# Mutating an antibody Fv against an HTH cro/C1-type domain

The target is an HTH cro/C1-type domain-containing protein from Paenibacillaceae.

Target sequence: MDKRILTLIGTRVREKRKERGLSQEELGEKAGFHFSYIGGVERSEKNITITNLQKIADALEVEIYELLISDNGYRTRSEKDEIIYIINQRLWTMSIRDLKKVIVFLKEIIGKKD

Starting Fv, numbered sequentially along each chain: VH: QVQLQESGPGLVKPSETLSLTCTVSGFSVSDGVLHWVRQAPGKGLEWLGVIYQDGGTHYNTPFTSRLTISVDTSKNQFSLKLSSVTAADTAVYYCARSYEGAFDHWGQGTLVTVSS VL: EIVLTQSPDFQSVTPKEKVTITCRASQSVGTSLHWYQQKPDQSPKLLIKHASTLESGIPSRFSGSGSGTDFTLTINSLEAEDAATYYCQQSRKSPRTFGQGTKLEIK

Backbone model:
Amino acid sequence: MDKRILTLIGTRVREKRKERGLSQEELGEKAGFHFSYIGGVERSEKNITITNLQKIADALEVEIYELLISDNGYRTRSEKDEIIYIINQRLWTMSIRDLKKVIVFLKEIIGKKD
Amino acid sequence: QVQLQESGPGLVKPSETLSLTCTVSGFSVSDGVLHWVRQAPGKGLEWLGVIYQDGGTHYNTPFTSRLTISVDTSKNQFSLKLSSVTAADTAVYYCARSYEGAFDHWGQGTLVTVSS
Amino acid sequence: EIVLTQSPDFQSVTPKEKVTITCRASQSVGTSLHWYQQKPDQSPKLLIKHASTLESGIPSRFSGSGSGTDFTLTINSLEAEDAATYYCQQSRKSPRTFGQGTKLEIK
Repeated sequence: MDKRILTLIGTRVREKRKERGLSQEELGEKAGFHFSYIGGVERSEKNITITNLQKIADALEVEIYELLISDNGYRTRSEKDEIIYIINQRLWTMSIRDLKKVIVFLKEIIGKKD
Repeated sequence: QVQLQESGPGLVKPSETLSLTCTVSGFSVSDGVLHWVRQAPGKGLEWLGVIYQDGGTHYNTPFTSRLTISVDTSKNQFSLKLSSVTAADTAVYYCARSYEGAFDHWGQGTLVTVSS
Repeated sequence: EIVLTQSPDFQSVTPKEKVTITCRASQSVGTSLHWYQQKPDQSPKLLIKHASTLESGIPSRFSGSGSGTDFTLTINSLEAEDAATYYCQQSRKSPRTFGQGTKLEIK
């Protein structure tokens, strides 16, 4: 069974839970699940239903899509993917003025080949 | 619209198994966090255990070897079985639903007497 | 196990007066503390959830406060129908536990 999506979900649930200072038991109580089920979801041992994922998302006070996207889960990424991720994180902290400088750098200095 | 109602024998002999059923309406047992709580005559409330939406259970420490909570989704019921009962198990038994930890709906309670 | 200790065990109160019941937890429960009213021969009824949130249909004379280990249930103007036993309950950790109860009677 391809477990890539379950690994992403497990990682995201754990991240969001820890951001809110919740134990697995506390998240389970909010979502209506035994703590071992939460643990199994986080370890990607459960083929979780969308309905159960929605209940967990509600308990974490996030939209369900936030548990389905990767914004820092690139462990299986190529070296190129990892470098792009790091660059992108830096870009989000920049002002529009500085971003315009980055565009010029990419176009005029790096992008002048072929 | 949410209702819970306990049913079962009011008298159980010592050493036998106490068996109760809670019939639920207004929601599916598979969507509820469901508990059993009891109260001995003239005493306080004692939490017995819970069954979560995933089917996981947790029983209060004194009951871990004697208590079973289970769900029958086809009948929209959940049940309690307490084995090897003694007079100390005489109590009013409540089924209840919790939401975010608070018991927001309770059954009417049923008295179970353990006597020869 | 988290022990909840209520105070007082019993109180005889004059109508219209303010009543305060306390619940102390042996370790922090955050705001996962709930209050119930139980009249003779009836099931418990949820009054206050999450320390301070009034349950729908409960009169506004009831209020709750506190967090961590110290919690208070207040009845601002006692009515005769408030004669009952009151329990606190924590849901922070299993096993769920109740306080021993506080019985209120009308003088």

All structures and outcomes here are computed predictions, and none has been tested experimentally.

## The heavy-chain loops and target E29 to Y37

The first variant combines heavy-chain G56->N with light-chain R96->Q, and it scores far below the starting design, which remains the reference. Heavy-chain G56, in CDR-H2, only grazes target H34, while light-chain R96, in CDR-L3, forms a salt bridge with target E29. The variant cannot be placed reliably on the target. Glutamine removes the charge that pairs with E29, and asparagine may strain a loop shaped around glycine, but the two effects cannot be separated.

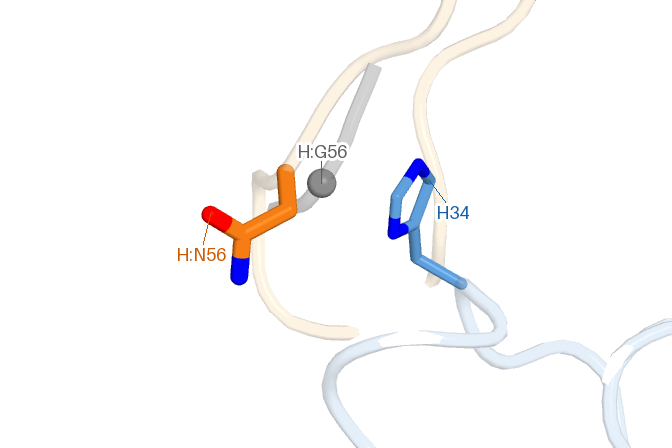
Heavy-chain G56->N beside target H34, overlaid on the reference pose, with the old side chain gray, the new one orange and the target blue. The close-ups each come from a single predicted structure, whose polar contacts are dashed; the description keeps to bonds found in a majority of the models.

Heavy-chain Q53->H together with heavy-chain E100->G is predicted to impair binding severely. In the reference, Q53 of CDR-H2 hydrogen-bonds to the backbone of target A31 and G32 and to K55, and lies against F33 and K55. E100, in CDR-H3, only brushes target E29 and K30. No dependable binding mode emerges for the variant. A rigid imidazole may fit poorly where glutamine sat, or glycine may loosen CDR-H3. Both mutations are dropped.

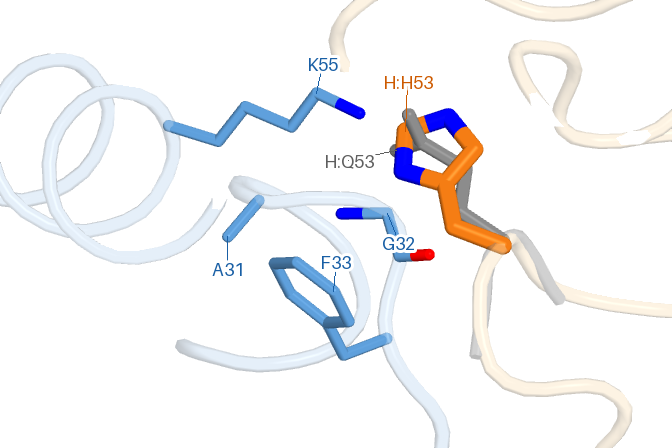
Heavy-chain Q53->H with target A31, G32, F33 and K55.

With heavy-chain Y52->L alone, predicted affinity is much lower. This CDR-H2 tyrosine hydrogen-bonds to target E29 and rests against E29, G32, F33 and H34. The leucine variant has no well-defined position on the target, plausibly because it offers neither a hydroxyl for the carboxylate nor a flat ring to cover the target loop. Tyrosine stays.

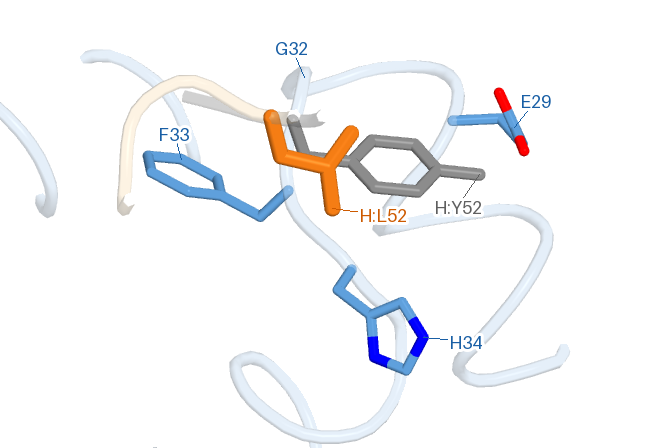
Heavy-chain Y52->L on the reference pose, with target E29, G32, F33 and H34.

Heavy-chain D54->Y is computed to be strongly unfavorable and is not kept. The CDR-H2 aspartate sits against target F33 and Y37 and hydrogen-bonds to the backbone of H34. Those aromatic neighbors might seem to welcome another ring, yet the modelled complex becomes uncertain. A short carboxylate is well suited to accepting a backbone hydrogen bond, and tyrosine is probably too long to take over that role.

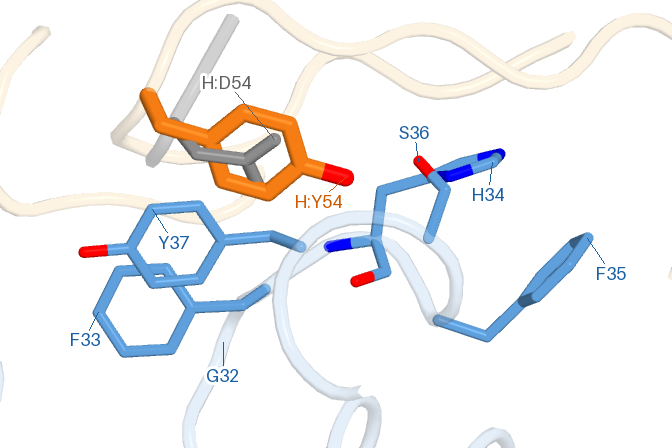
Heavy-chain D54->Y on the reference pose, with target G32 through Y37.

The heavy-chain Y52->M variant scores far below the reference and is set aside. Tyrosine's bond to target E29 and its cover over G32 to H34 give way to no trustworthy arrangement. Methionine is more flexible than leucine but also fails, which suggests that hydrophobic character alone is not enough here.

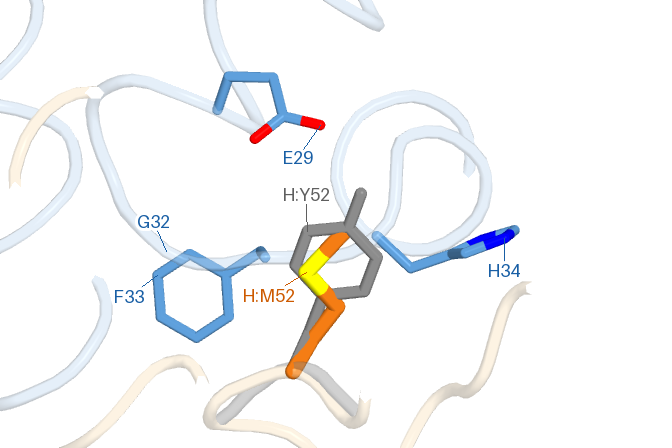
Heavy-chain Y52->M superimposed on the reference pose, near target E29, G32, F33 and H34.

Heavy-chain D54->M is expected to reduce affinity sharply, so aspartate is retained. Methionine could in principle lie against target F33 and Y37, but it is a poor substitute for the hydrogen bond to the H34 backbone, and the variant's placement is unresolved. As with tyrosine, the likely problem is the loss of a compact acceptor.

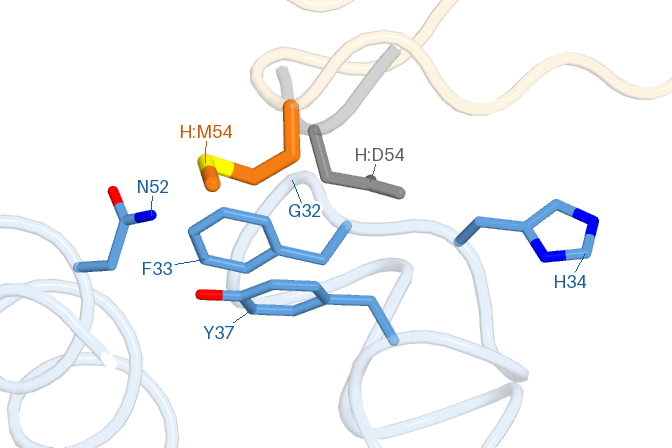
Heavy-chain D54->M on the reference pose, with target G32, F33, H34, Y37 and N52.

## CDR-L3, CDR-H2 and the target's acidic helix

Light-chain S91->R is predicted to impair binding greatly and is discarded. This CDR-L3 serine makes only marginal contact with target E29. Arginine looks complementary to the nearby glutamates, but no convincing complex results. Its bulk may crowd the site, or its charge may disturb light-chain R96, which already pairs with E29. The contacts do not settle the cause.

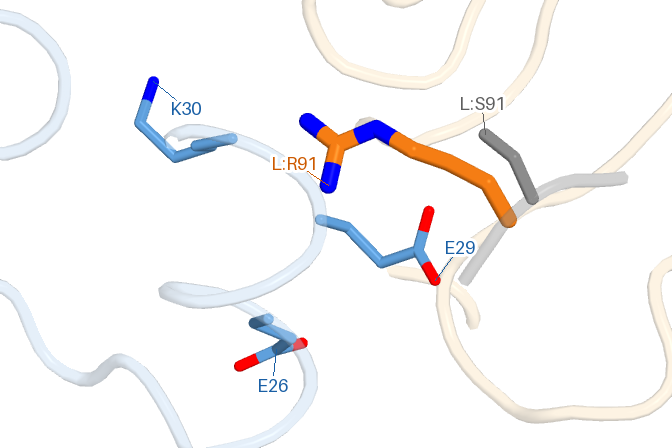
Light-chain S91->R with target E26, E29 and K30.

Light-chain R92->L is predicted to improve binding, and this variant becomes the reference. Arginine lies against target E26 and forms a salt bridge with it, whereas leucine keeps only the packing. Nearby, light-chain K93 gains contact with target E25, and the backbone of light-chain S94 gains a hydrogen bond to target E29. An exposed salt bridge often contributes little because water competes for both partners, and the shorter side chain may let CDR-L3 settle better against the helix.

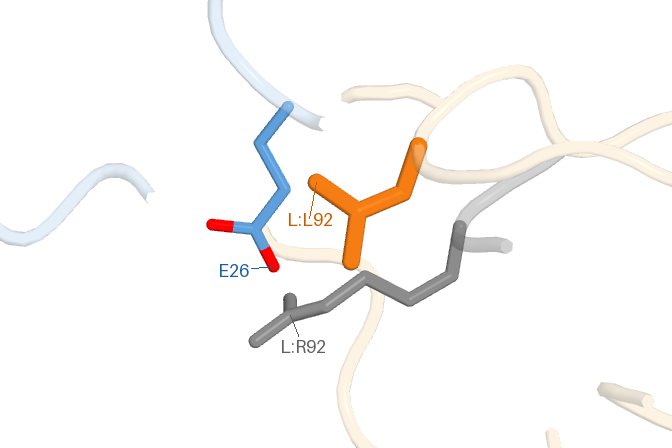
Light-chain R92->L beside target E26.

Pairing heavy-chain Y52->T with heavy-chain T57->Q gives a far lower predicted affinity, and neither is carried forward. Y52 spans target E29 and G32 to H34, while T57, also in CDR-H2, only skims H34. The variant finds no reliable orientation. Losing the tyrosine is the likelier cause, given the earlier single mutations, although Q57 is not tested alone.

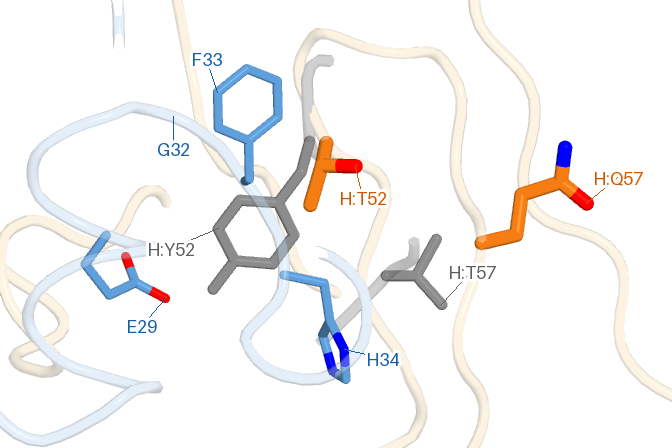
Heavy-chain Y52->T and T57->Q with target E29, G32, F33 and H34.

Light-chain L92->R with light-chain S94->E is computed to be highly unfavorable, leaving the reference unchanged. There, L92 rests on target E26, and S94 hydrogen-bonds to target E29 through both backbone and side chain. The variant's own contacts are too uncertain to read. It undoes the favorable leucine and puts a negative charge near target E25 and E29, where repulsion is plausible, so both mutations may contribute.

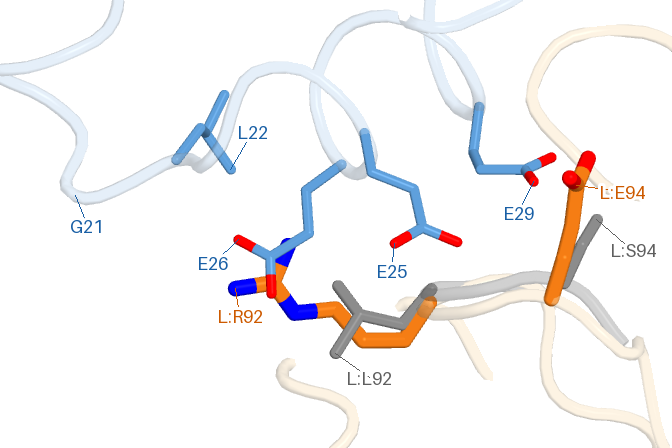
Light-chain L92->R and S94->E on the reference pose, with target residues including E25, E26 and E29.

On its own, light-chain S94->Y scores far below the reference and is rejected. Tyrosine leans on target E25 and gives up serine's hydrogen bonds to E29. Light-chain L92 also loses contact with target E26, and heavy-chain Q53 loses its side-chain bonds to the backbone of target A31 and G32. New packing, of heavy-chain Q53 against target G32 and heavy-chain E100 against target K30, does not compensate. The large ring appears to shift how both chains sit.

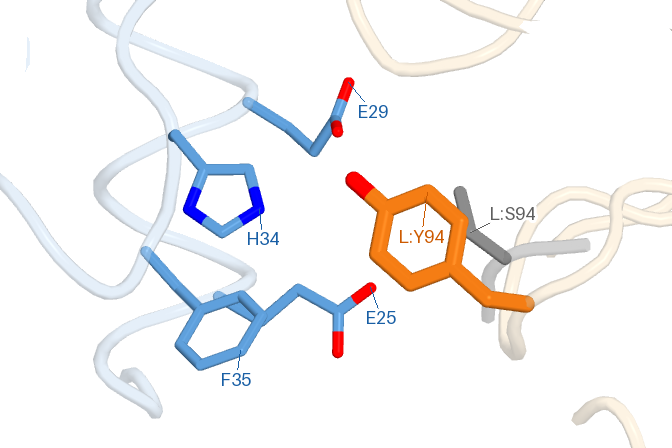
Light-chain S94->Y, with the reference binder laid onto the new pose, near target E25, E29, H34 and F35.

## The heavy-chain loops around target K30, F33 and K55

Heavy-chain Q53->L is expected to enhance affinity and joins light-chain L92 in the reference. Leucine gives up glutamine's side-chain hydrogen bonds to target K55 and to the backbone of A31 and G32. It keeps the backbone-to-backbone bond with G32, still lies against F33 and K55, and adds packing against G32. The phenyl ring and the lysine's aliphatic stem seem to form a surface that suits a nonpolar partner.

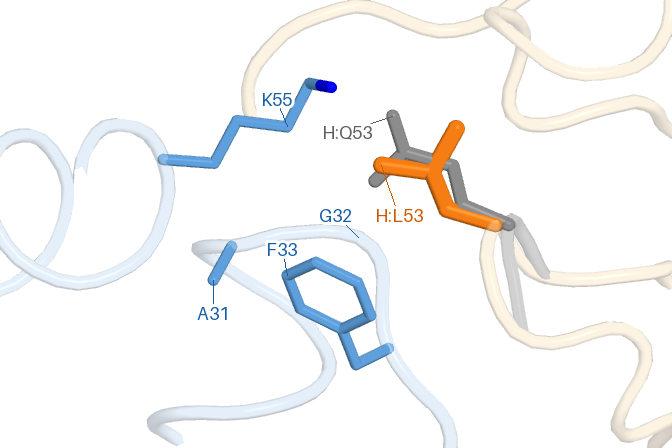
Heavy-chain Q53->L with target A31, G32, F33 and K55.

For heavy-chain Y52->R plus light-chain L92->Y, predicted affinity is much lower, and the reference stands. Arginine might have paired with target E29, and tyrosine might have covered target E26 as leucine does, but the Fv has no credible placement. Removing the heavy-chain ring from target G32 to H34 is again suspect, though the light-chain mutation's share is unknown.

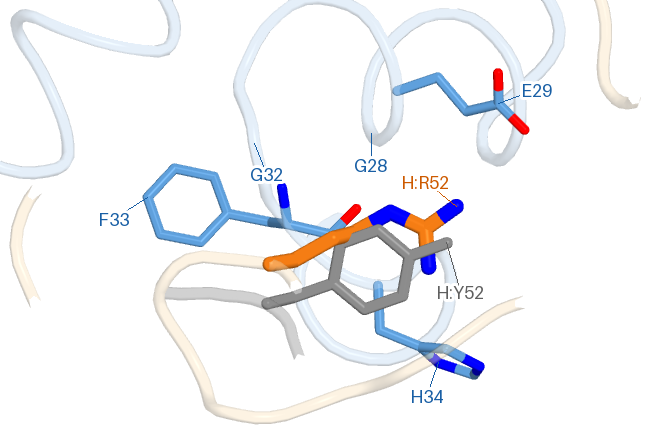
Heavy-chain Y52->R with target G28, E29, G32, F33 and H34.

Heavy-chain Y99->H with heavy-chain E100->L is computed to be favorable, and both CDR-H3 mutations enter the reference. Position 99 has no persistent target contact before or after. E100 scarcely reaches target K30, whereas L100 nestles against K30, D58 and A59. Light-chain K93 gains a salt bridge with target E26, and light-chain R96 gains a hydrogen bond to the backbone of target E29, while light-chain S94 loses its backbone bond to E29. Leucine plausibly helps by adding packing without bringing a negative charge near D58, but neither mutation is isolated.

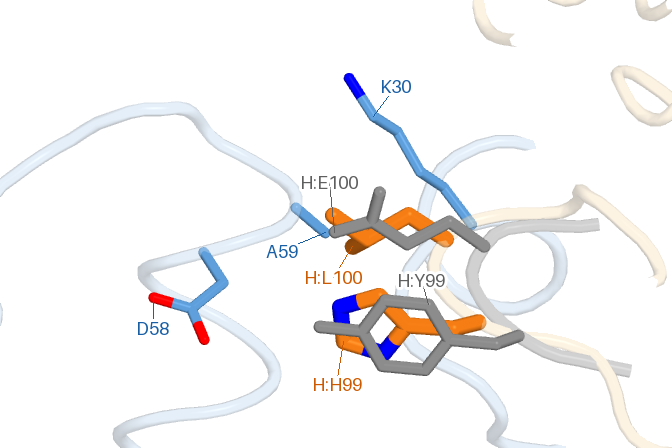
Heavy-chain E100->L and Y99->H with target K30, D58 and A59.

Combining heavy-chain Y52->L with heavy-chain L53->Q is predicted to impair binding heavily, and the pair is dropped. In the reference, these neighbors together cover target E29, G32 to H34 and K55, while the variant cannot be positioned with confidence. This agrees with the single mutations, which favor tyrosine over leucine at 52 and leucine over glutamine at 53.

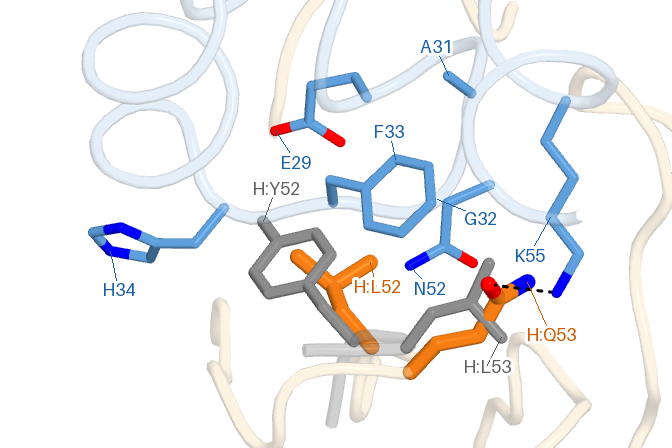
Heavy-chain Y52->L and L53->Q with target E29, A31 through H34, N52 and K55.

## The whole interface

The best design carries light-chain R92->L and heavy-chain Q53->L, Y99->H and E100->L. It scores far above the starting Fv, and its interface is predicted with confidence.

Final sequence: VH: QVQLQESGPGLVKPSETLSLTCTVSGFSVSDGVLHWVRQAPGKGLEWLGVIYLDGGTHYNTPFTSRLTISVDTSKNQFSLKLSSVTAADTAVYYCARSHLGAFDHWGQGTLVTVSS VL: EIVLTQSPDFQSVTPKEKVTITCRASQSVGTSLHWYQQKPDQSPKLLIKHASTLESGIPSRFSGSGSGTDFTLTINSLEAEDAATYYCQQSLKSPRTFGQGTKLEIK

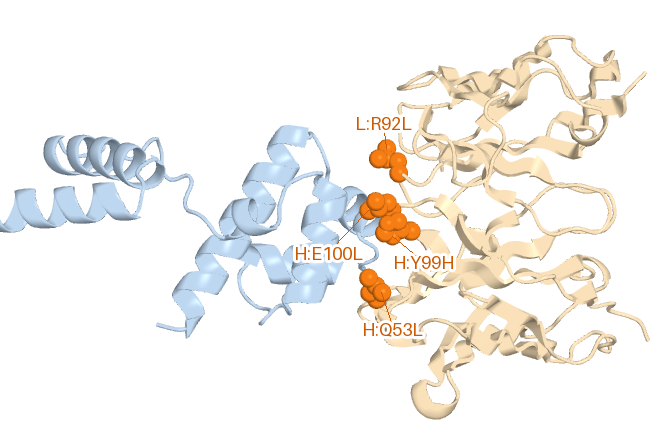
The final complex, with the target pale blue, the binder pale orange and side chains that differ from the start as orange spheres.

The predictions favor a CDR-H2 that fits closely over the target's G32 to H34 loop, supported by heavy-chain V33 against G32. At heavy-chain 52 they favor tyrosine, with its ring on the loop and a hydrogen bond to target E29. At heavy-chain 54 they favor a short acceptor, aspartate, for the target H34 backbone.

Around this core, leucine is favored at heavy-chain 53 and light-chain 92, even at the cost of polar contacts. Heavy-chain L100, tested only alongside H99, extends the packing to target D58 and A59. Along the acidic helix, the favored design pairs light-chain K93 with target E26, and light-chain R96 and the small, polar S94 with target E29.

The predictions argue against replacing heavy-chain Y52, putting a large hydrophobic residue at heavy-chain 54, or adding bulk at light-chain 91 or 94. An acid at light-chain 94 and loss of charge at light-chain 96 also look risky, though each appears only with a second mutation.